Editing a nanobody against MinC

The target is the septum formation inhibitor MinC from Pseudomonadota, possibly just one domain of it: MESARAAGLAAAPDAPPARAEAPAAEVREVVREVVHEVEVVREVPVAGPGTVVVDKPLRSGQQVYARGADLVVMAVVSFGAEVIADGNIHVYAPLRGRAIAGARGNTEARIFSTCLEPQLVSIAGIYRTTETELPDNVRGKPAQVRLDGEKLLFEPLA

The starting binder is a nanobody of 123 residues: QVQLVESGGGLVQAGGSLRLSCTASGRTSDIYVTAWFRQAPGKERDRVSAIMLSAGTTWYHDSVKGRFTISRDNAKNTVYLQMNSLKPEDTAVYYCAADVNLRGSGSDSFDYWGQGTQVTVSS

This is the structural model for those sequences.
């Protein structure tokens, strides 16, 4: 797999205005409850960031940004379209446009697609264009993208 | 085509601050990523920071995290690098670069470069 050379990230020039922001729903809370003779400390599962779901195709020039949230796209992300999330991105359809996960620096964010054919993928400011074809085991197939250090790794899901 | 002009370099004492500007002209709507690079004498050119103009996502080299801040002013087609707590090691020529070619190979696909602006940090 060709290792993408990391380049810093910047916003696209003069893109159409972003669509509506997803509500952020992120709480990390440790509940401490003292009862009788025993102090009971319970870790409450942290509610993850909210999830924005888009179930319509995205066409060239369209952008969706799930601020403070994960993004789930249930339809094609066409060449020239752009999907952005502060958390993870799931595209259960062909991903042919640009996907930008962990947009505020979350290096643990991932991009998943059932058909990975992107123009560009980015996690936490590390990005790769696809001028060099993706390996056969991921191109156009169910795959994930994750960071390992400063390298974007492309891995089959099946 | 895109032209990039840097400004704001100069001489500053250690601990001081400078703000660099990179103003773009021409087909500025094509710019996807704007980055700052620096090169000290006898050294390789290093990426310092970058901003993805669409998402606003920023990236910083570890050596500058917490001290440098990249930002943008879309109305002026300008990207800034605010450099605080400067150290002599930050002495270099700073270059602004723009990536408009999402089809470039070699991943270091910055298509346009400015002329550079000197930053010198004295002890």
């Amino acid at each position: 797999m060709e290792s993408a050379r990391a380049a810093g990230l910047a916003a696209a020039p003069d893109a159409p205005p972003a669509r509506a922001e997803a509500p952020a729903a992120e709480v990390r809370e440790v509940v401490r409850e003292v009862v009788h003779e025993v102090e009971v400390v319970r870790e409450v599962p942290v509610a993850g960031p909210g999830t924005v779901v888009v179930d319509k195709p995205l066409r060239s020039g369209q952008q969706v940004y799930a601020r403070g949230a994960d993004l789930v796209v249930m339809a094609v992300v066409s060449f020239g379209a752009e999907v952005i999330a502060d958390g993870n991105i799931h595209v259960y359809a062909p991903l042919r446009g640009r996907a930008i996960a962990g947009a505020r620096g979350n290096t643990e964010a991932r991009i998943f697609s059932t058909c990975l054919e992107p123009q560009l993928v980015s996690i936490a400011g590390i990005y790769r264009t696809t001028e060099t074809e993706l390996p056969d085991n991921v191109r156009g197939k169910p795959a994930q993208v994750r960071l390992d250090g400063e390298k974007l790794l492309f891995e089959p899901l099946a | 085509q895109v032209q990039l002009v840097e400004s704001g370099g100069g001489l500053v004492q250690a601990g001081g601050s400078l703000r660099l500007s990179c103003t773009a002209s021409g087909r500025t709507s094509d710019i996807y990523v704007t980055a700052w690079f620096r090169q000290a004498p006898g050294k390789e050119r290093d990426r310092v920071s970058a901003i993805m103009l669409s998402a606003g996502t920023t990236w910083y080299h570890d050596s500058v995290k917490g001290r440098f801040t990249i930002s943008r002013d879309n109305a002026k087609n300008t990207v800034y690098l605010q450099m605080n707590s400067l150290k002599p090691e930050d002495t270099a020529v700073y270059y602004c670069a723009a990536d408009v070619n999402l089809r470039g190979s070699g991943s270091d696909s910055f298509d346009y470069w400015g002329q550079g602006t000197q930053v010198t940090v004295s002890s």

The site lies mainly on the target's strands, which carry Glu82, Arg98, Ile100, Leu120 and the stretch from Ile126 to Thr129. The nanobody meets it with all three binding loops, CDR1, CDR2 and CDR3, and a little framework. Residues are numbered sequentially along each chain, not by an antibody scheme. Every structure and binding outcome here is a prediction, with no measurement behind it. Each design is made from the running best and compared with it.

For predicted binding, is the design with Y32D and V33I an upgrade or a downgrade? A large downgrade. In the starting CDR1, Tyr32 hydrogen-bonds to the target's Glu82 and rests against Arg98 and Leu120, while Val33 touches the target's Tyr127. The edited nanobody has no reliable placement. Aspartate removes the ring and could repel Glu82, but the bulkier isoleucine may also contribute.

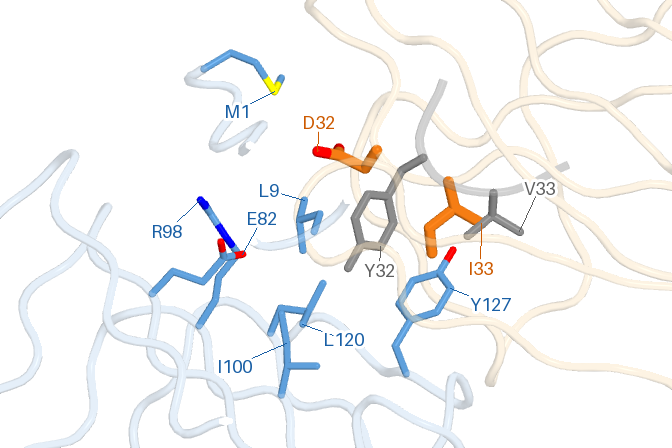
Y32D and V33I with target residues including Glu82, Arg98, Leu120 and Tyr127; in the close-ups, old side chains are gray, new ones orange and target residues blue. The close-ups each come from a single predicted structure, whose polar contacts are dashed; only those that persist from model to model count as bonds in the text.

If T57V is made, does binding suffer? No, it is predicted to hold about steady. Thr57 in CDR2 touches the target's Ala103 and hydrogen-bonds to its backbone. Valine, similar in shape but without a hydroxyl, loses the bond and lies against the target's Ala103 and Ile100 as the binder shifts. Nonpolar contact may offset the loss. The starting design remains the running best.

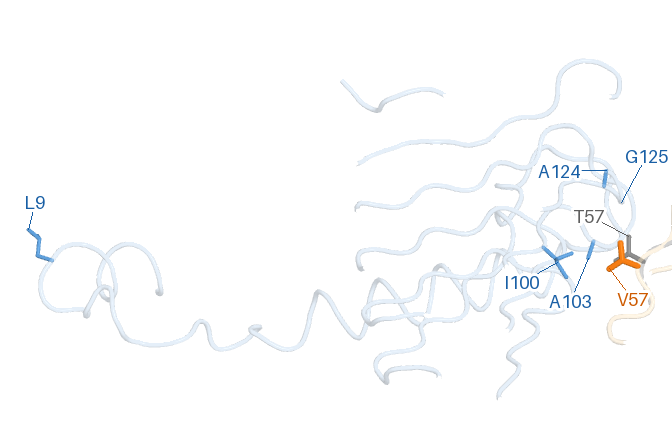
T57V with the target's Ile100, Ala103, Ala124 and Gly125.

Does G104Y damage binding? It does, and the predicted loss is large. The backbone of Gly104 in CDR3 hydrogen-bonds to the target's Thr129, and with tyrosine there, no dependable complex emerges. Glycine allows close approaches and backbone angles that other residues find difficult, so the ring probably either crowds the target or bends the loop away.

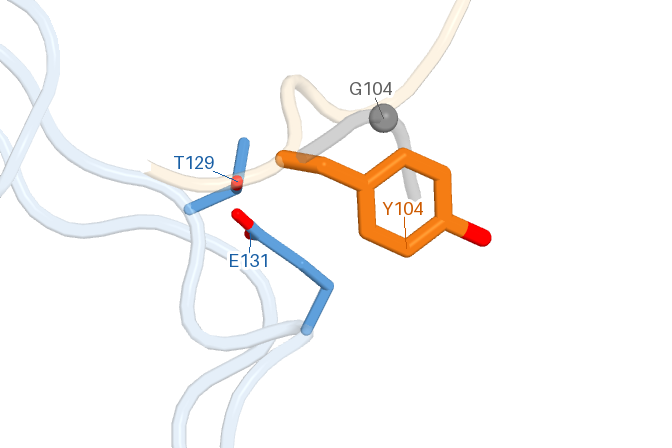
G104Y with the target's Thr129 and Glu131.

Is L53D an upgrade or a downgrade? A downgrade, by prediction. Neither leucine nor aspartate at this CDR2 position keeps a consistent contact with the target, although the binder shifts. The contacts do not explain the loss; perhaps leucine helps shape the loop for its neighbours.

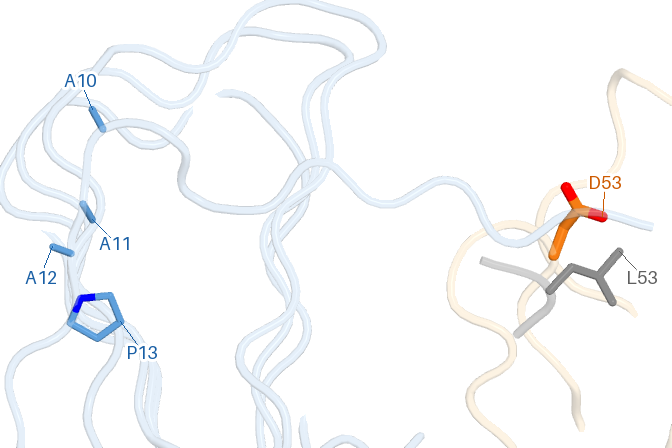
L53D with the target's Ala10, Ala11, Ala12 and Pro13.

If G56D and S105K are made together, does binding suffer? No, predicted binding improves. Position 56 in CDR2 has no lasting target contact before or after. In CDR3, Ser105 has none either, and Lys105 only grazes the target's Tyr127, Arg128 and Thr129.

The clearer changes come elsewhere as the binder shifts. Its Ala55 meets the target's Tyr65, and its Ser107 hydrogen-bonds to the backbone of Tyr127 through both backbone and side chain. This new seating may explain the gain, though neither edit can be credited alone. Both are carried into the new running best.

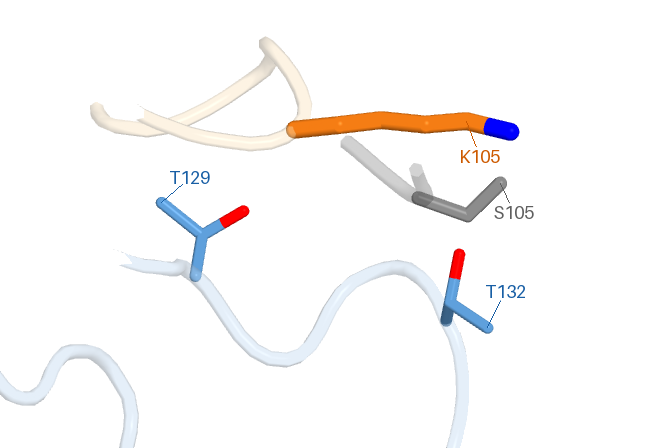
S105K with the target's Thr129 and Thr132, the old binder laid onto the new pose.

Does S107I damage binding? It does not; binding is predicted to improve. Isoleucine gives up the serine's side-chain hydrogen bond but keeps the backbone-to-backbone bond with the target's Tyr127, and it still lies against Ile126 and Tyr127. The binder's Met52 now reaches Tyr127 too. A larger, branched hydrocarbon plausibly covers these aliphatic and aromatic neighbours better than serine does. S107I joins the running best.

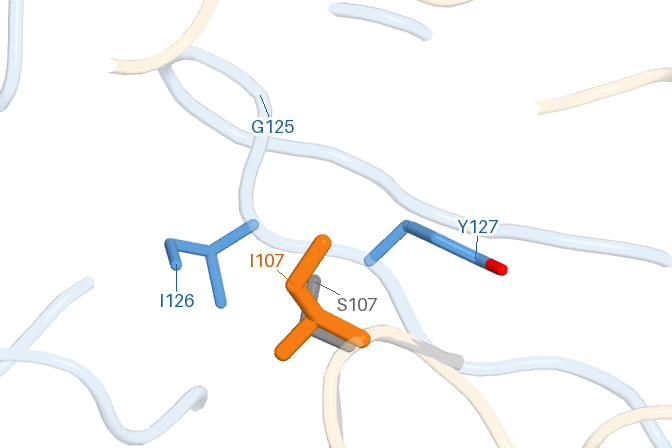
S107I with the target's Gly125, Ile126 and Tyr127.

Is the design with Y32R and F110W an upgrade or a downgrade? A large predicted downgrade. Tyr32 in the running best still bonds to the target's Glu82 and touches Arg98 and Leu120, while Phe110 in CDR3 only brushes Tyr127. After the edits, the binder's position is uncertain.

Arginine might pair with Glu82, but it would also bring positive charge near Arg98. Losing ground with either charge at position 32 suggests that the neutral ring matters. Each replacement comes with another edit, however, and here the larger tryptophan could be responsible.

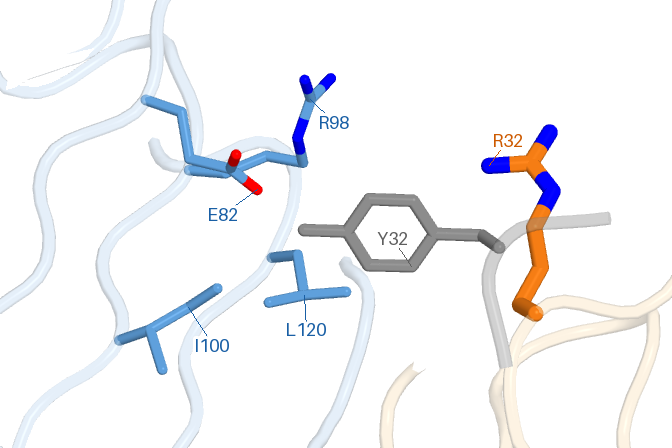
Y32R with the target's Glu82, Arg98, Ile100 and Leu120.

If G106F is made, does binding suffer? Yes, heavily, according to the prediction. Gly106 in CDR3 makes only glancing contact with the target's Tyr127 and Arg128, yet with phenylalanine the binder finds no convincing placement. The loop may need glycine's flexibility or lack room for a ring. Light contact does not mean that a position is free to change.

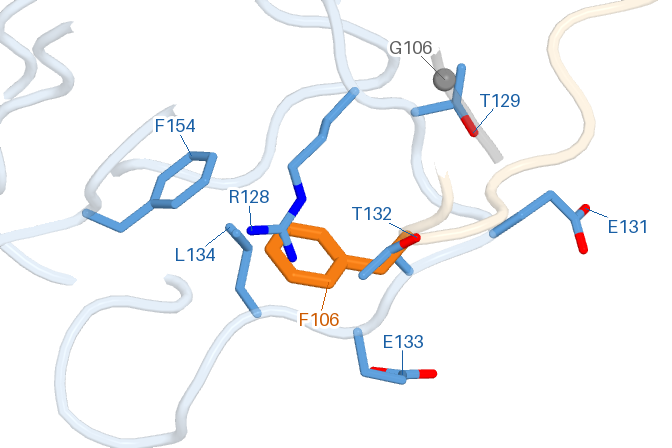
G106F with target residues including Arg128, Thr129 and Phe154, the variant laid onto the earlier design's pose.

Does D99G damage binding? It does; predicted binding falls sharply. Asp99 in CDR3 touches the target's Tyr127 and hydrogen-bonds to it, whereas glycine makes no sustained contact. The effects spread: the binder's Tyr32 loses its bond to Glu82, and Ile107 leaves Ile126 and Tyr127 for Arg128. New contacts from the binder's Arg103 to the target's Glu131, and from its Asp108 to Tyr127, do not compensate. Asp99 appears to help organize the wider interface.

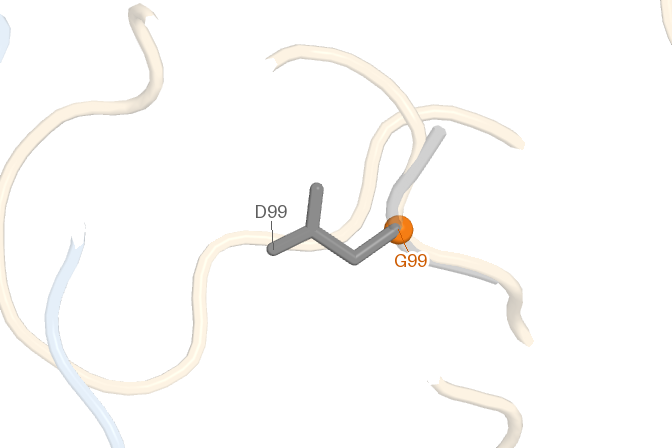
D99G, with the old binder laid onto the new pose and no target residue close enough to be drawn.

Is S54K an upgrade or a downgrade? The prediction is a large downgrade. Ser54 in CDR2 hydrogen-bonds to the target's Glu82, and the lysine design has no well-defined bound position. Opposite charges might seem a natural match, but lysine's long chain probably cannot reproduce the short reach of a serine hydroxyl.

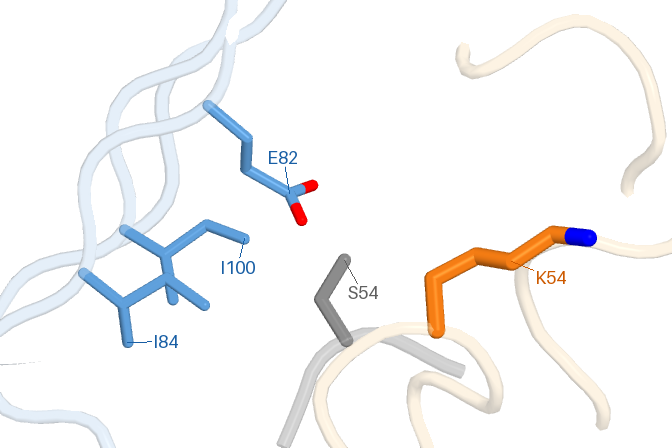
S54K with the target's Glu82, Ile84 and Ile100, the variant laid onto the earlier design's pose.

If S54G is made, does binding suffer? Yes, predicted binding drops steeply. Glycine has no side chain to bond to the target's Glu82, and again the complex cannot be modelled reliably. Since glycine adds no bulk, crowding cannot account for both results at this position. The simplest shared explanation is loss of a well-placed hydroxyl.

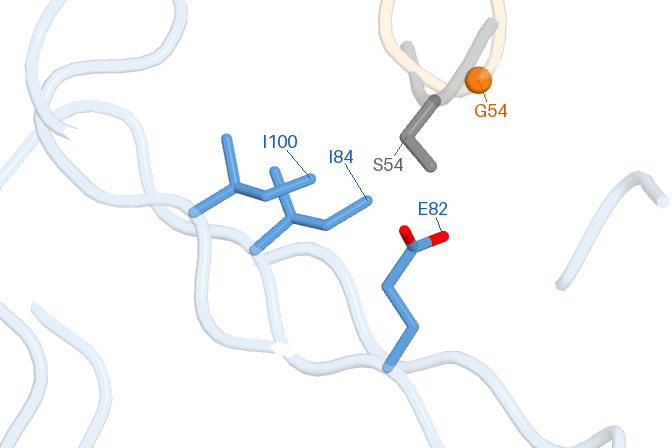
S54G with the target's Glu82, Ile84 and Ile100.

Do S54T and K105P together damage binding? They do, with a large predicted loss. Beforehand, Ser54 bonds to the target's Glu82, and Lys105 skims Arg128, Thr129, Glu131 and Thr132. Afterwards, no placement is trustworthy. Threonine retains a hydroxyl, but its extra methyl could misalign it, while proline could distort CDR3 between Gly104 and Gly106. The pair leaves open whether threonine alone is tolerated.

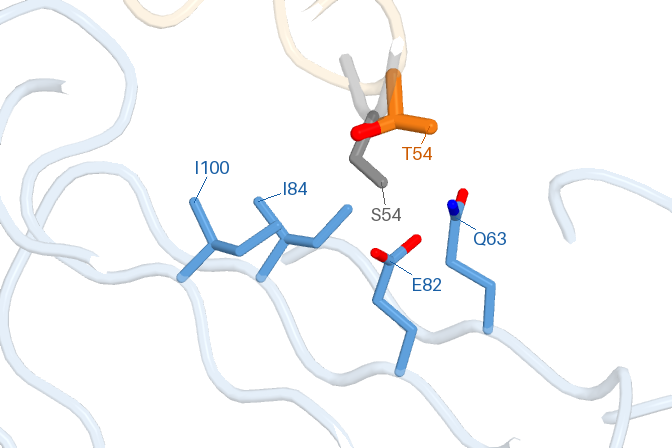
S54T with the target's Gln63, Glu82, Ile84 and Ile100.

Is D99E an upgrade or a downgrade? A large downgrade in predicted binding. Glutamate keeps the charge and the hydrogen bond to the target's Tyr127, but not the aspartate's close fit against it. Elsewhere, the binder's Gly104 loses its bond to Thr129, Leu102 loses touch with Gln119, and framework Arg47 loses a salt bridge with Glu150. One extra methylene seems enough to displace other contacts. Together with D99G, this suggests that the position needs both a hydrogen-bonding group and aspartate's length.

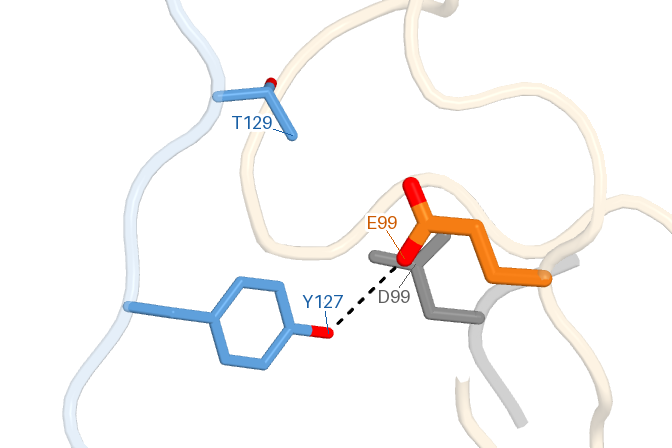
D99E with the target's Tyr127 and Thr129.

If L102I and G104Y are made together, does binding suffer? Yes, it is predicted to suffer greatly. Leu102 in CDR3 nestles against the target's Arg98, Gln119, Leu120 and Thr129, and Gly104 supplies its backbone bond to Thr129. The edited binder has no credible position on the target. G104Y alone has a similar effect on the starting design and could explain this result, so little can be concluded about isoleucine at 102.

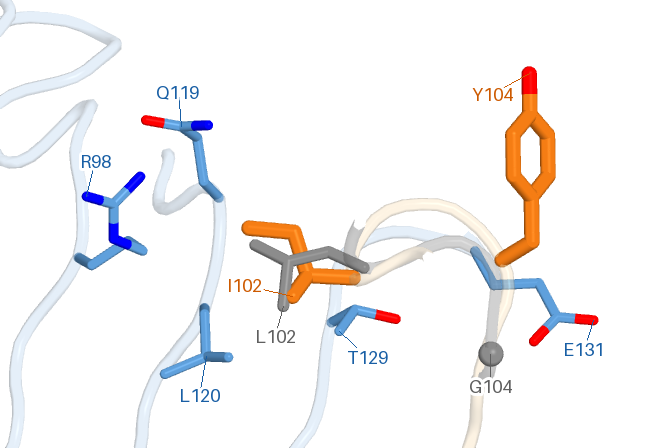
L102I and G104Y with the target's Arg98, Gln119, Leu120, Thr129 and Glu131.

Does T57V, now made on the current running best, damage binding? It does not; predicted binding improves. Valine again gives up threonine's hydrogen bond to the backbone of the target's Ala103 while staying in contact with that residue. The binder's Met52 also loses contact with the target's Ser122. These contacts do not explain the gain, but both tests suggest that the hydroxyl is dispensable. An edit that is neutral in the starting design helps in this one, and T57V is carried forward.

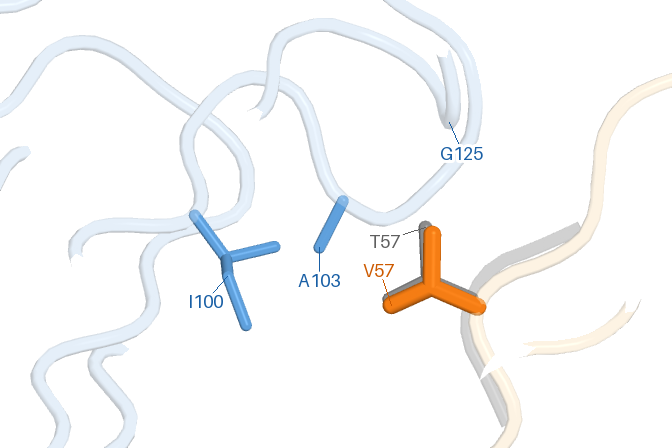
T57V with the target's Ile100, Ala103 and Gly125.

Is I107A an upgrade or a downgrade? A predicted downgrade. Ile107 lies against the target's Ile126 and Tyr127 and bonds backbone to backbone with Tyr127, whereas alanine only just reaches Tyr127 and loses the bond. The binder's Leu102 also parts from Leu120, although its Arg103 gains contact with Glu131. With both serine and alanine faring worse than isoleucine, nonpolar bulk seems useful here, perhaps partly by holding the loop in place.

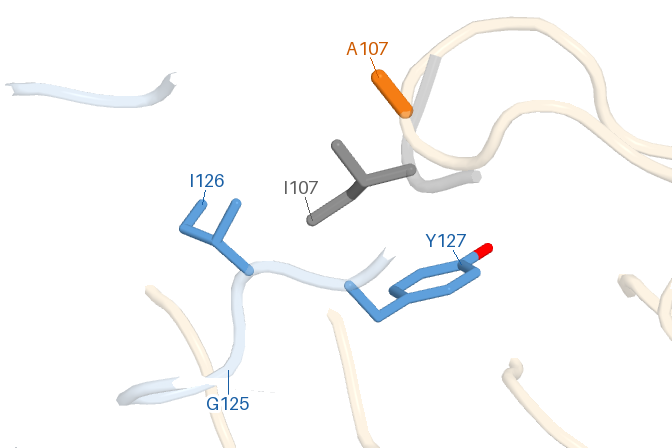
I107A with the target's Gly125, Ile126 and Tyr127.

The best design overall carries G56D, T57V, S105K and S107I. It is predicted to bind far better than the starting nanobody, and its interface is modelled with confidence.

Its sequence is: QVQLVESGGGLVQAGGSLRLSCTASGRTSDIYVTAWFRQAPGKERDRVSAIMLSADVTWYHDSVKGRFTISRDNAKNTVYLQMNSLKPEDTAVYYCAADVNLRGKGIDSFDYWGQGTQVTVSS

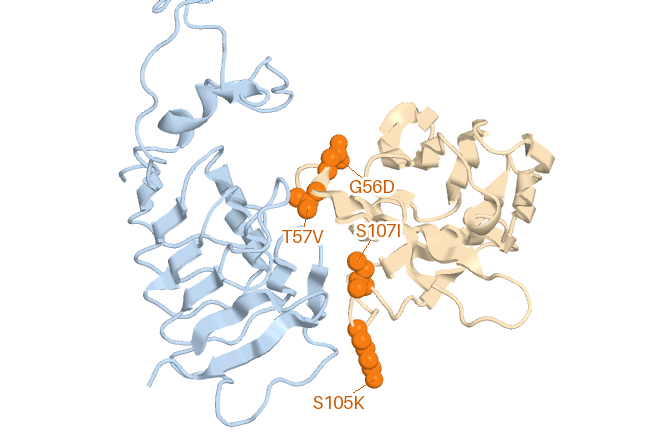
The whole final complex, with the target pale blue, the binder pale orange and the side chains that differ from the start as orange spheres.

The predictions favor a binder that surrounds the target's Tyr127. That means a short acidic side chain, aspartate, at binder position 99, and a sizeable nonpolar one, isoleucine, at 107, where the backbone also bonds to the target. The binder's Val33 and Met52 add to this cover. At the target's Glu82, the predictions favor the small hydroxyl-bearing Ser54 and probably the ring and hydroxyl of Tyr32, although Tyr32 is only ever changed alongside another residue.

Around these positions, the favored design sets Leu102 against the target's Leu120, Val57 against Ala103, Trp59 against Ile126 and Arg47 in a salt bridge with Glu150. Asp56 and Lys105 are supported only as a pair. The predictions argue against bulky rings in place of the binder's Gly104 or Gly106, against lengthening or removing the side chain at 54 or 99, against shrinking Ile107, and against aspartate in place of Leu53.